Q: The target is CoaBC from Bacteroidota, the bifunctional phosphopantothenoylcysteine decarboxylase/phosphopantothenate--cysteine ligase, possibly just one domain of it. The binder is a 120-residue nanobody.

Target: MNQESFKGKTVLLTAGPTQEPIDPVRFIGNHSTGKMGYALAECFAQRGATVQLVAGPTNLHAHHANITVTNVTTADEMYAAVLEHADAADILIFAAAVADYKPKVTAEKKIKKSGNELTIELVKNVDIAAALGQRKKPGQFSVGFALETHNENTNAREKLHKKNLDMIVLNSLNDAGAGFRHDTNKITVIEQEATTAFELKPKSEVAQDIVNLIWDRLHG

Starting nanobody: QVQLQESGGGLVQPGGSLRLSCAASGFTFRSYLMSWVRQAPGEGREWVSSIQARRNSTFYAKSVKGRFTIARDNVKNTLYLLMDSLKSDDTAVYYCAKLGNSPDGTFDSWGQGTQVTVSS

Predicted starting complex, target first:
Amino acid sequence: MNQESFKGKTVLLTAGPTQEPIDPVRFIGNHSTGKMGYALAECFAQRGATVQLVAGPTNLHAHHANITVTNVTTADEMYAAVLEHADAADILIFAAAVADYKPKVTAEKKIKKSGNELTIELVKNVDIAAALGQRKKPGQFSVGFALETHNENTNAREKLHKKNLDMIVLNSLNDAGAGFRHDTNKITVIEQEATTAFELKPKSEVAQDIVNLIWDRLHG
Amino acid sequence: QVQLQESGGGLVQPGGSLRLSCAASGFTFRSYLMSWVRQAPGEGREWVSSIQARRNSTFYAKSVKGRFTIARDNVKNTLYLLMDSLKSDDTAVYYCAKLGNSPDGTFDSWGQGTQVTVSS
């Protein structure tokens, strides 16, 4: 195993979904398992990096001494945890599936039905990648994640610029057929002047591809 | 209309302590993560600490972790910052802040700030 070293580098990484409470028992969130983010954290740690993993609710566990996990629930909490670690990070990876919206008001008690319908007013959550892009320090390398949709290469480069990212990892919609194999992924990495496509493979191998590409950009 | 009013600042010697308060109104305080942000002379605004609404999870900048304690009282709609072991580098105007509903992560509501000065 030829593993080029990240010794002396600090990686700040977000993983998993966020859960935005409606009341004490219900929330809005995504179905993300966090597997990609955890695979990345393990890969960086095995390569000698110090990893700060800010994790939303998952059933996953980090297994390397170099990984410190901060467990969060909401997008606002994830953002605060990211702020806590961002200035010390050399590499920032925004792999979490942050909910786009949250309830404007969280009820203290379970909302009781008073008719056939319930309306909940939503407001936008923080876009953590965009927010960190605006405060990015010289020498920091940042990576975002997005879902591959129609015209996504053009949209991805716009997001690169708008969010001040060095890379965007696009997850293929064709992985919808890999629903019966939740441990695989097919990605395309978009950079300002490059596009790199990878084949469908296990998430641990996808993580190695991403980490290798990052190493090449930091040293090549 | 969101209103935030800070108090409790003052002049203190190095190693001293202060307790800041922020009275909040005009929004559902208990539903929002609240933050302290400070601005030293000639500097931009620096995030200091945040406290989660529901579980009271707390987050601190490295420069203040272990010395500052953020707390909230959702009945009185009040945010607190207990500052111990103060250093000259802590001299700043301290603001109570609520994150905006904009995806850019800016704080859209601020108080007037309260001055903390640490000098011998």

How does this design sit on the target?

A: The structures and binding effects here are model predictions, so experiments might show something different. Numbering is sequential along each chain, with no antibody scheme.

CDR1 follows the target loop from Lys104 to Glu108, and its Leu33 rests against target Asp76. CDR2 meets target Pro21, Thr73 and Thr74 and, with framework Trp47 and Lys65, covers the helical surface from Glu77 to Glu84. CDR3 reaches target Tyr79, Val123, Lys124 and Asp127. Each variant is built on and compared with the best design so far, called the template.

Q: What does R30K in CDR1 do?

A: It is predicted to be neutral. Arg30 forms a salt bridge with target Glu108, whereas lysine keeps the contact without the bridge. Binder Ser31 also loses a hydrogen bond, while Phe59 gains contact with target Glu84. The bridge seems dispensable, and the template keeps arginine.

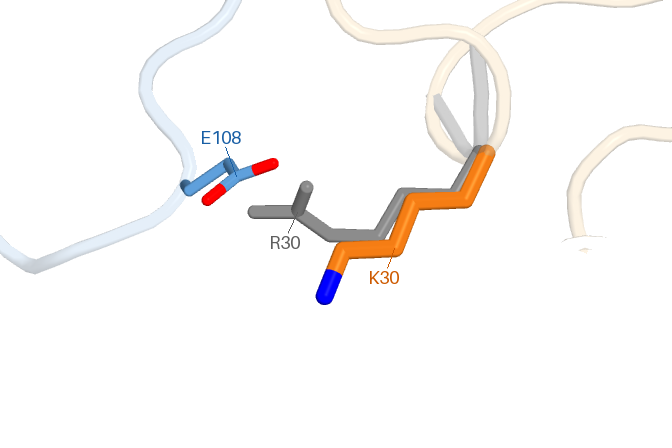
R30K beside target Glu108, with the old binder overlaid on the new pose, the old side chain gray, the new one orange and target residues blue. Each close-up shows one of several predicted models, with close polar atoms joined by dashes; the text goes by what most predictions agree on, which may be fewer bonds.

Q: And L99V in CDR3?

A: That replacement is predicted to be deleterious. Leu99 lies against target Tyr79, and with valine the nanobody cannot be placed reliably. Valine is also hydrophobic, but it is shorter and may not reach the ring.

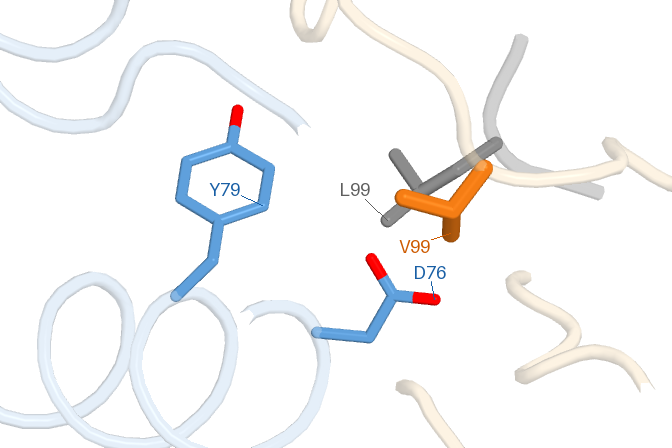
L99V with target Asp76 and Tyr79.

Q: How does T28D/L99H fare?

A: The pair is predicted to be strongly deleterious. In the template, Thr28 touches target Val105 and Leu99 touches Tyr79; the variant has no dependable pose. More polar side chains may suit these nonpolar contacts poorly, but their effects cannot be separated.

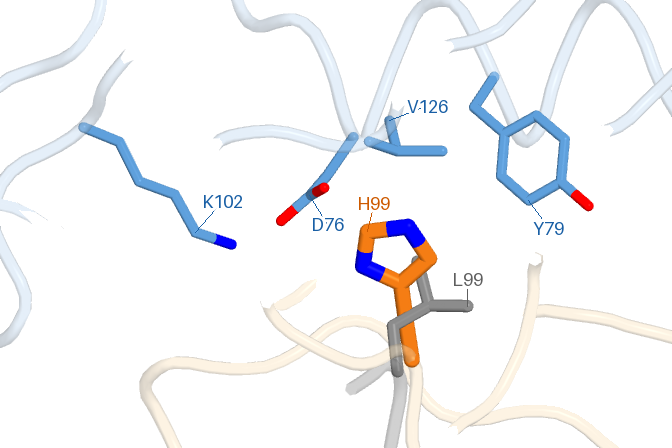
L99H with target Asp76, Tyr79, Lys102 and Val126.

Q: What about T106P in the binder's CDR3?

A: It is predicted to be strongly beneficial, and this variant becomes the template. Binder Thr106 has no consistent partner, whereas proline settles against target Tyr79 and Ala131. Its ring may fill a nonpolar patch while stiffening the loop.

Elsewhere, binder Tyr32 gains contact with target Lys102, Phe59 reaches Glu84, and Arg54 forms a salt bridge with Glu77. The gain comes despite lost hydrogen bonds from binder Arg55, Pro103 and Gly105.

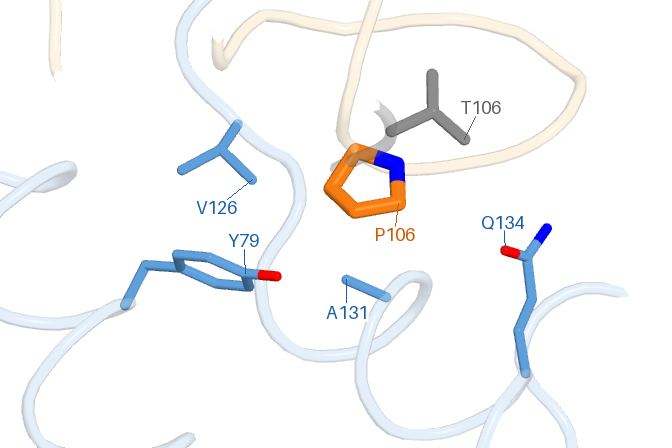
T106P with target Tyr79, Val126, Ala131 and Gln134.

Q: What happens with L33W?

A: Tryptophan here is predicted to be highly deleterious. Leu33 sits against target Asp76, and no trustworthy pose emerges after the replacement. The indole may be too large for the space beside the helix.

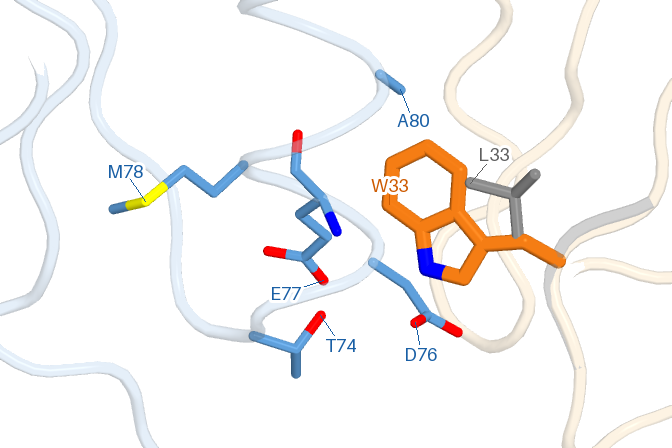
L33W overlaid on the earlier design's pose, with target Thr74, Asp76, Glu77, Met78 and Ala80.

Q: And S31N/G100T?

A: Together they are predicted to be strongly deleterious, leaving the pose uncertain. Ser31 hydrogen-bonds to the backbone of target Thr106, while Gly100 grazes target Asn125 and Val126. Both replacements add bulk, so either could disturb a close fit.

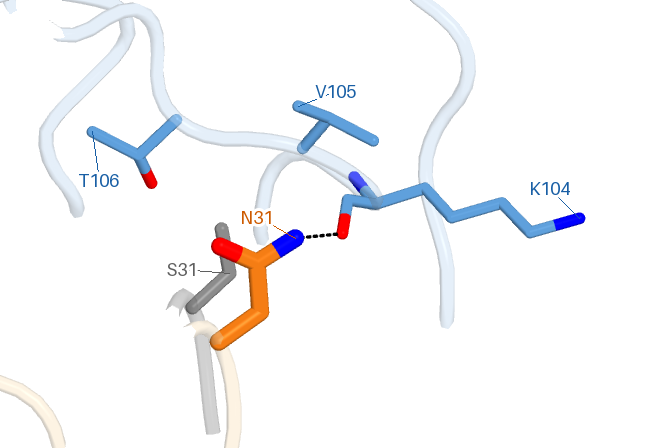
S31N with target Lys104, Val105 and Thr106.

Q: What does G100N/P103L do?

A: This variant is predicted to be severely deleterious. In the template, Gly100 skims target Asn125 and Val126, and Pro103 only brushes Gln134. No reliable pose is available to explain the loss, but removing both a glycine and a proline could reshape CDR3.

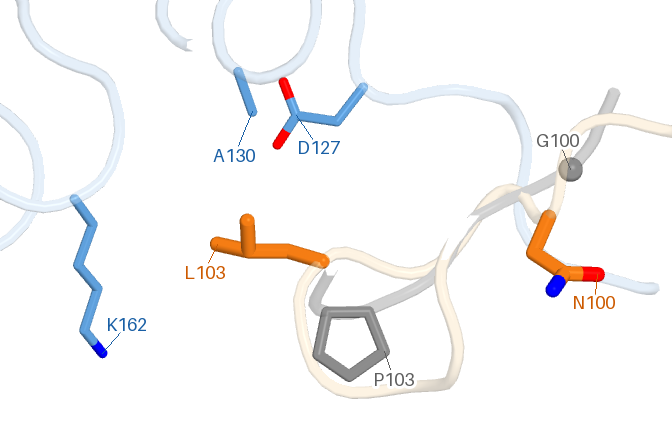
G100N/P103L overlaid on the earlier design's pose, with target Asp127, Ala130 and Lys162.

Q: How about F59K/G100M?

A: It too is predicted to be strongly deleterious, with no well-defined placement. Phe59 covers target Ala80, Ala81 and Glu84. Lysine might pair with the glutamate but would probably cover the alanines poorly. Methionine in place of Gly100 could equally be responsible.

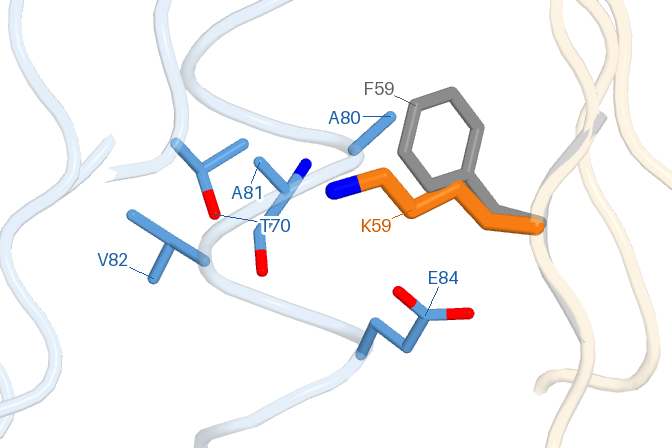
F59K overlaid on the earlier design's pose, with target Thr70, Ala80, Ala81, Val82 and Glu84.

Q: What does P103I do by itself?

A: The effect is predicted to be strongly deleterious. Proline lightly touches target Gln134, and isoleucine makes similarly faint contact with Asp127, Ala130 and Gln134. These contacts do not explain the loss; proline's restraint on the backbone may be what matters.

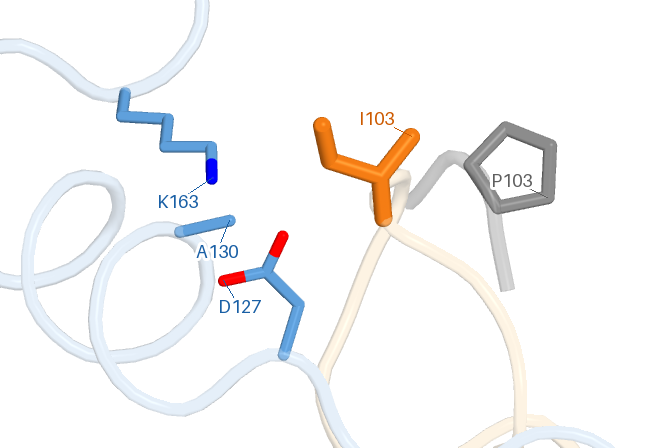
P103I with target Asp127, Ala130 and Lys163, the old binder overlaid on the new pose.

Q: And R54Y/S57R in CDR2?

A: The combination is predicted to be beneficial, and both replacements enter the template. Arg54 hydrogen-bonds to target Thr73 and forms a salt bridge with Glu77; Tyr54 instead leans on Pro21. Where Ser57 has no lasting contact, Arg57 takes over the Glu77 bridge and hydrogen-bonds to the backbone of target Asn71.

Binder Lys65 loses its salt bridge to target Glu84. The advantage may lie in adding an aromatic contact while keeping Glu77 paired, though neither replacement can be credited alone.

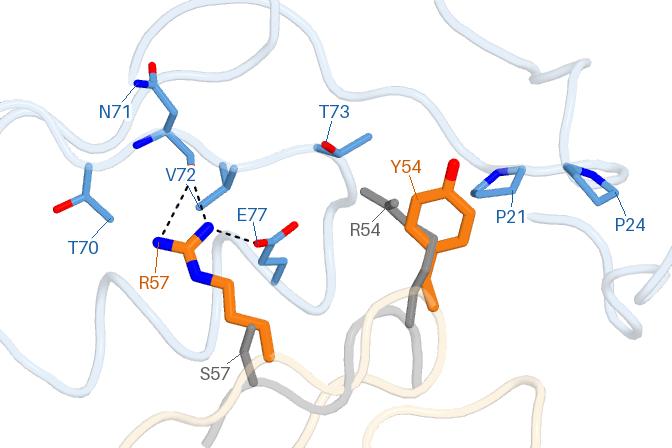
R54Y/S57R with target Pro21, Pro24, Thr70, Asn71, Val72, Thr73 and Glu77.

Q: What comes of R57K/G100K?

A: This pair is predicted to be highly deleterious. Lys57 keeps the hydrogen bond to target Asn71 but loses Glu77, and Lys100 only grazes Val126. Binder Tyr32 lets go of target Lys102 and Lys104, and Phe59 of Glu84, although Lys65 regains its salt bridge. Lysine may be a poor substitute for arginine's broad charged group, but position 100 could also account for the result.

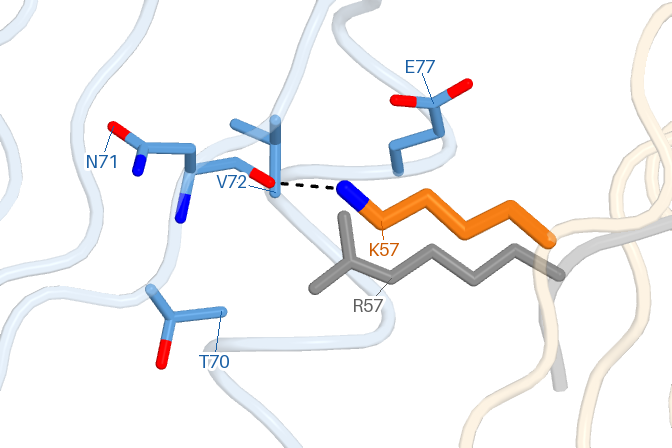
R57K with target Thr70, Asn71, Val72 and Glu77.

Q: What about G100L alone?

A: It is predicted to be strongly deleterious. Leucine offers only a faint touch on target Val126, which glycine already reaches. Meanwhile, binder Tyr32 loses target Lys102, Leu99 loses Val126, and Asn101 loses its hydrogen bond to the Asn125 backbone. A side chain here appears to unsettle its neighbours, which would fit every paired variant lacking Gly100.

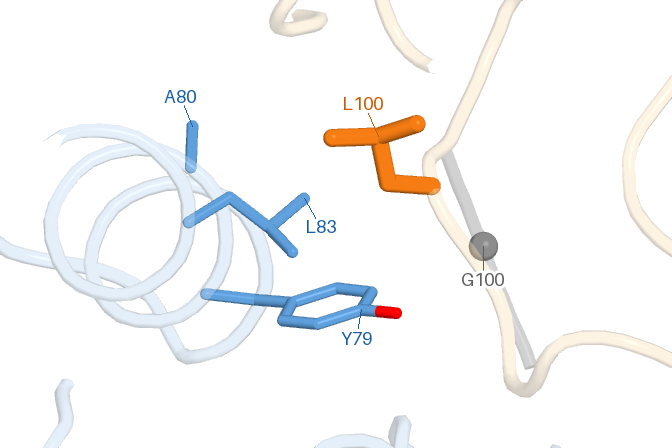
G100L with target Tyr79, Ala80 and Leu83, the old binder overlaid on the new pose.

Q: How does L33H/Y54G fare?

A: The variant is predicted to be severely deleterious, and its pose is unresolved. Leu33 contacts target Asp76, and Tyr54 contacts Pro21. Glycine removes the tyrosine ring, while histidine puts a polar ring in leucine's place; either could be costly.

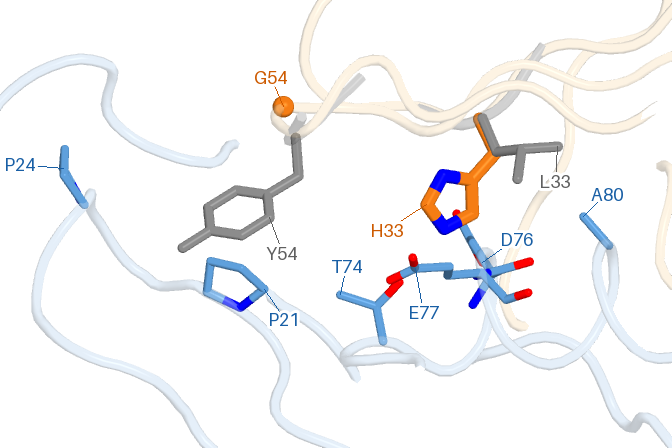
L33H/Y54G overlaid on the earlier design's pose, with target Pro21, Pro24, Thr74, Asp76, Glu77 and Ala80.

Q: And S50W/R57L?

A: These replacements are predicted to be strongly deleterious together, with no convincing pose. Ser50 just reaches target Ala80, where tryptophan may crowd the helix. Leucine's side chain cannot reproduce Arg57's bonds to target Asn71 and Glu77. Which matters more is unclear.

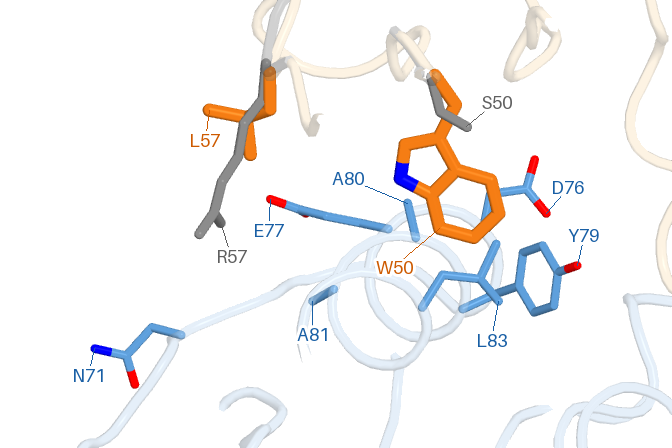
S50W/R57L overlaid on the earlier design's pose, with target Asn71, Asp76, Glu77, Tyr79, Ala80, Ala81 and Leu83.

Q: What does Q52S do?

A: Serine is predicted to be beneficial and is carried into the template. Gln52 lies against target Glu77 and hydrogen-bonds to it, whereas Ser52 hardly reaches it. However, binder Tyr54 gains contact with target Thr73 and Thr74. The smaller residue may let the tyrosine settle closer, outweighing the lost bond.

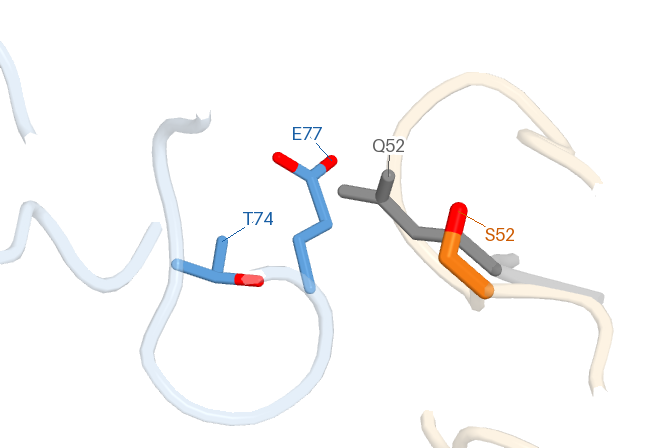
Q52S with target Thr74 and Glu77.

Q: Which design is best overall?

A: The one carrying Q52S/R54Y/S57R/T106P. This set is predicted to be strongly beneficial relative to the start, and the interface is modelled with confidence.

Its sequence: QVQLQESGGGLVQPGGSLRLSCAASGFTFRSYLMSWVRQAPGEGREWVSSISAYRNRTFYAKSVKGRFTIARDNVKNTLYLLMDSLKSDDTAVYYCAKLGNSPDGPFDSWGQGTQVTVSS

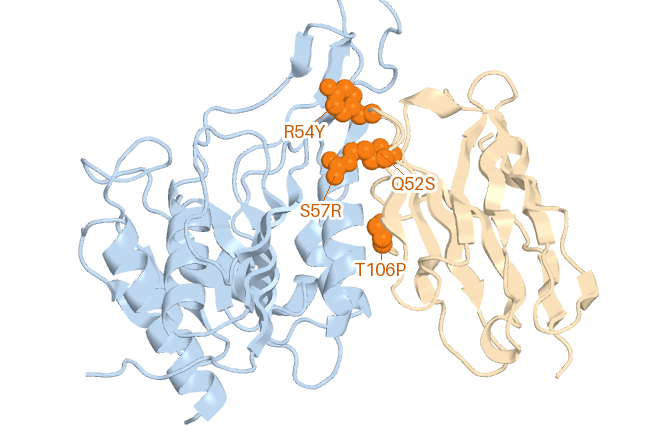
The whole final complex, with the target pale blue, the binder pale orange and the side chains that differ from the start as orange spheres.

Q: What does this target want from a binder?

A: The predictions favor nonpolar cover for its helical surface: binder Leu99 and Pro106 around target Tyr79, Leu33 against Asp76, Phe59 over Ala80 and Ala81, and Trp47 against Leu83 and Glu84.

In CDR2, they favor a small Ser52 alongside aromatic Tyr54, which spans target Pro21, Thr73 and Thr74, with Arg57 pairing with Glu77. Along the target's loops, binder Ser31, Tyr32 and Asn101 supply hydrogen bonds to the backbone. Position 30 accepts arginine or lysine near target Glu108.

They also favor keeping the binder's Gly100 and Pro103, which scarcely touch the target but probably shape CDR3. They argue against shortening Leu99 to valine or enlarging Leu33 to tryptophan. Less certainly, since the evidence comes from paired replacements, they disfavor adding bulk at Ser31 or Ser50 and giving up Tyr54, Arg57 or Phe59.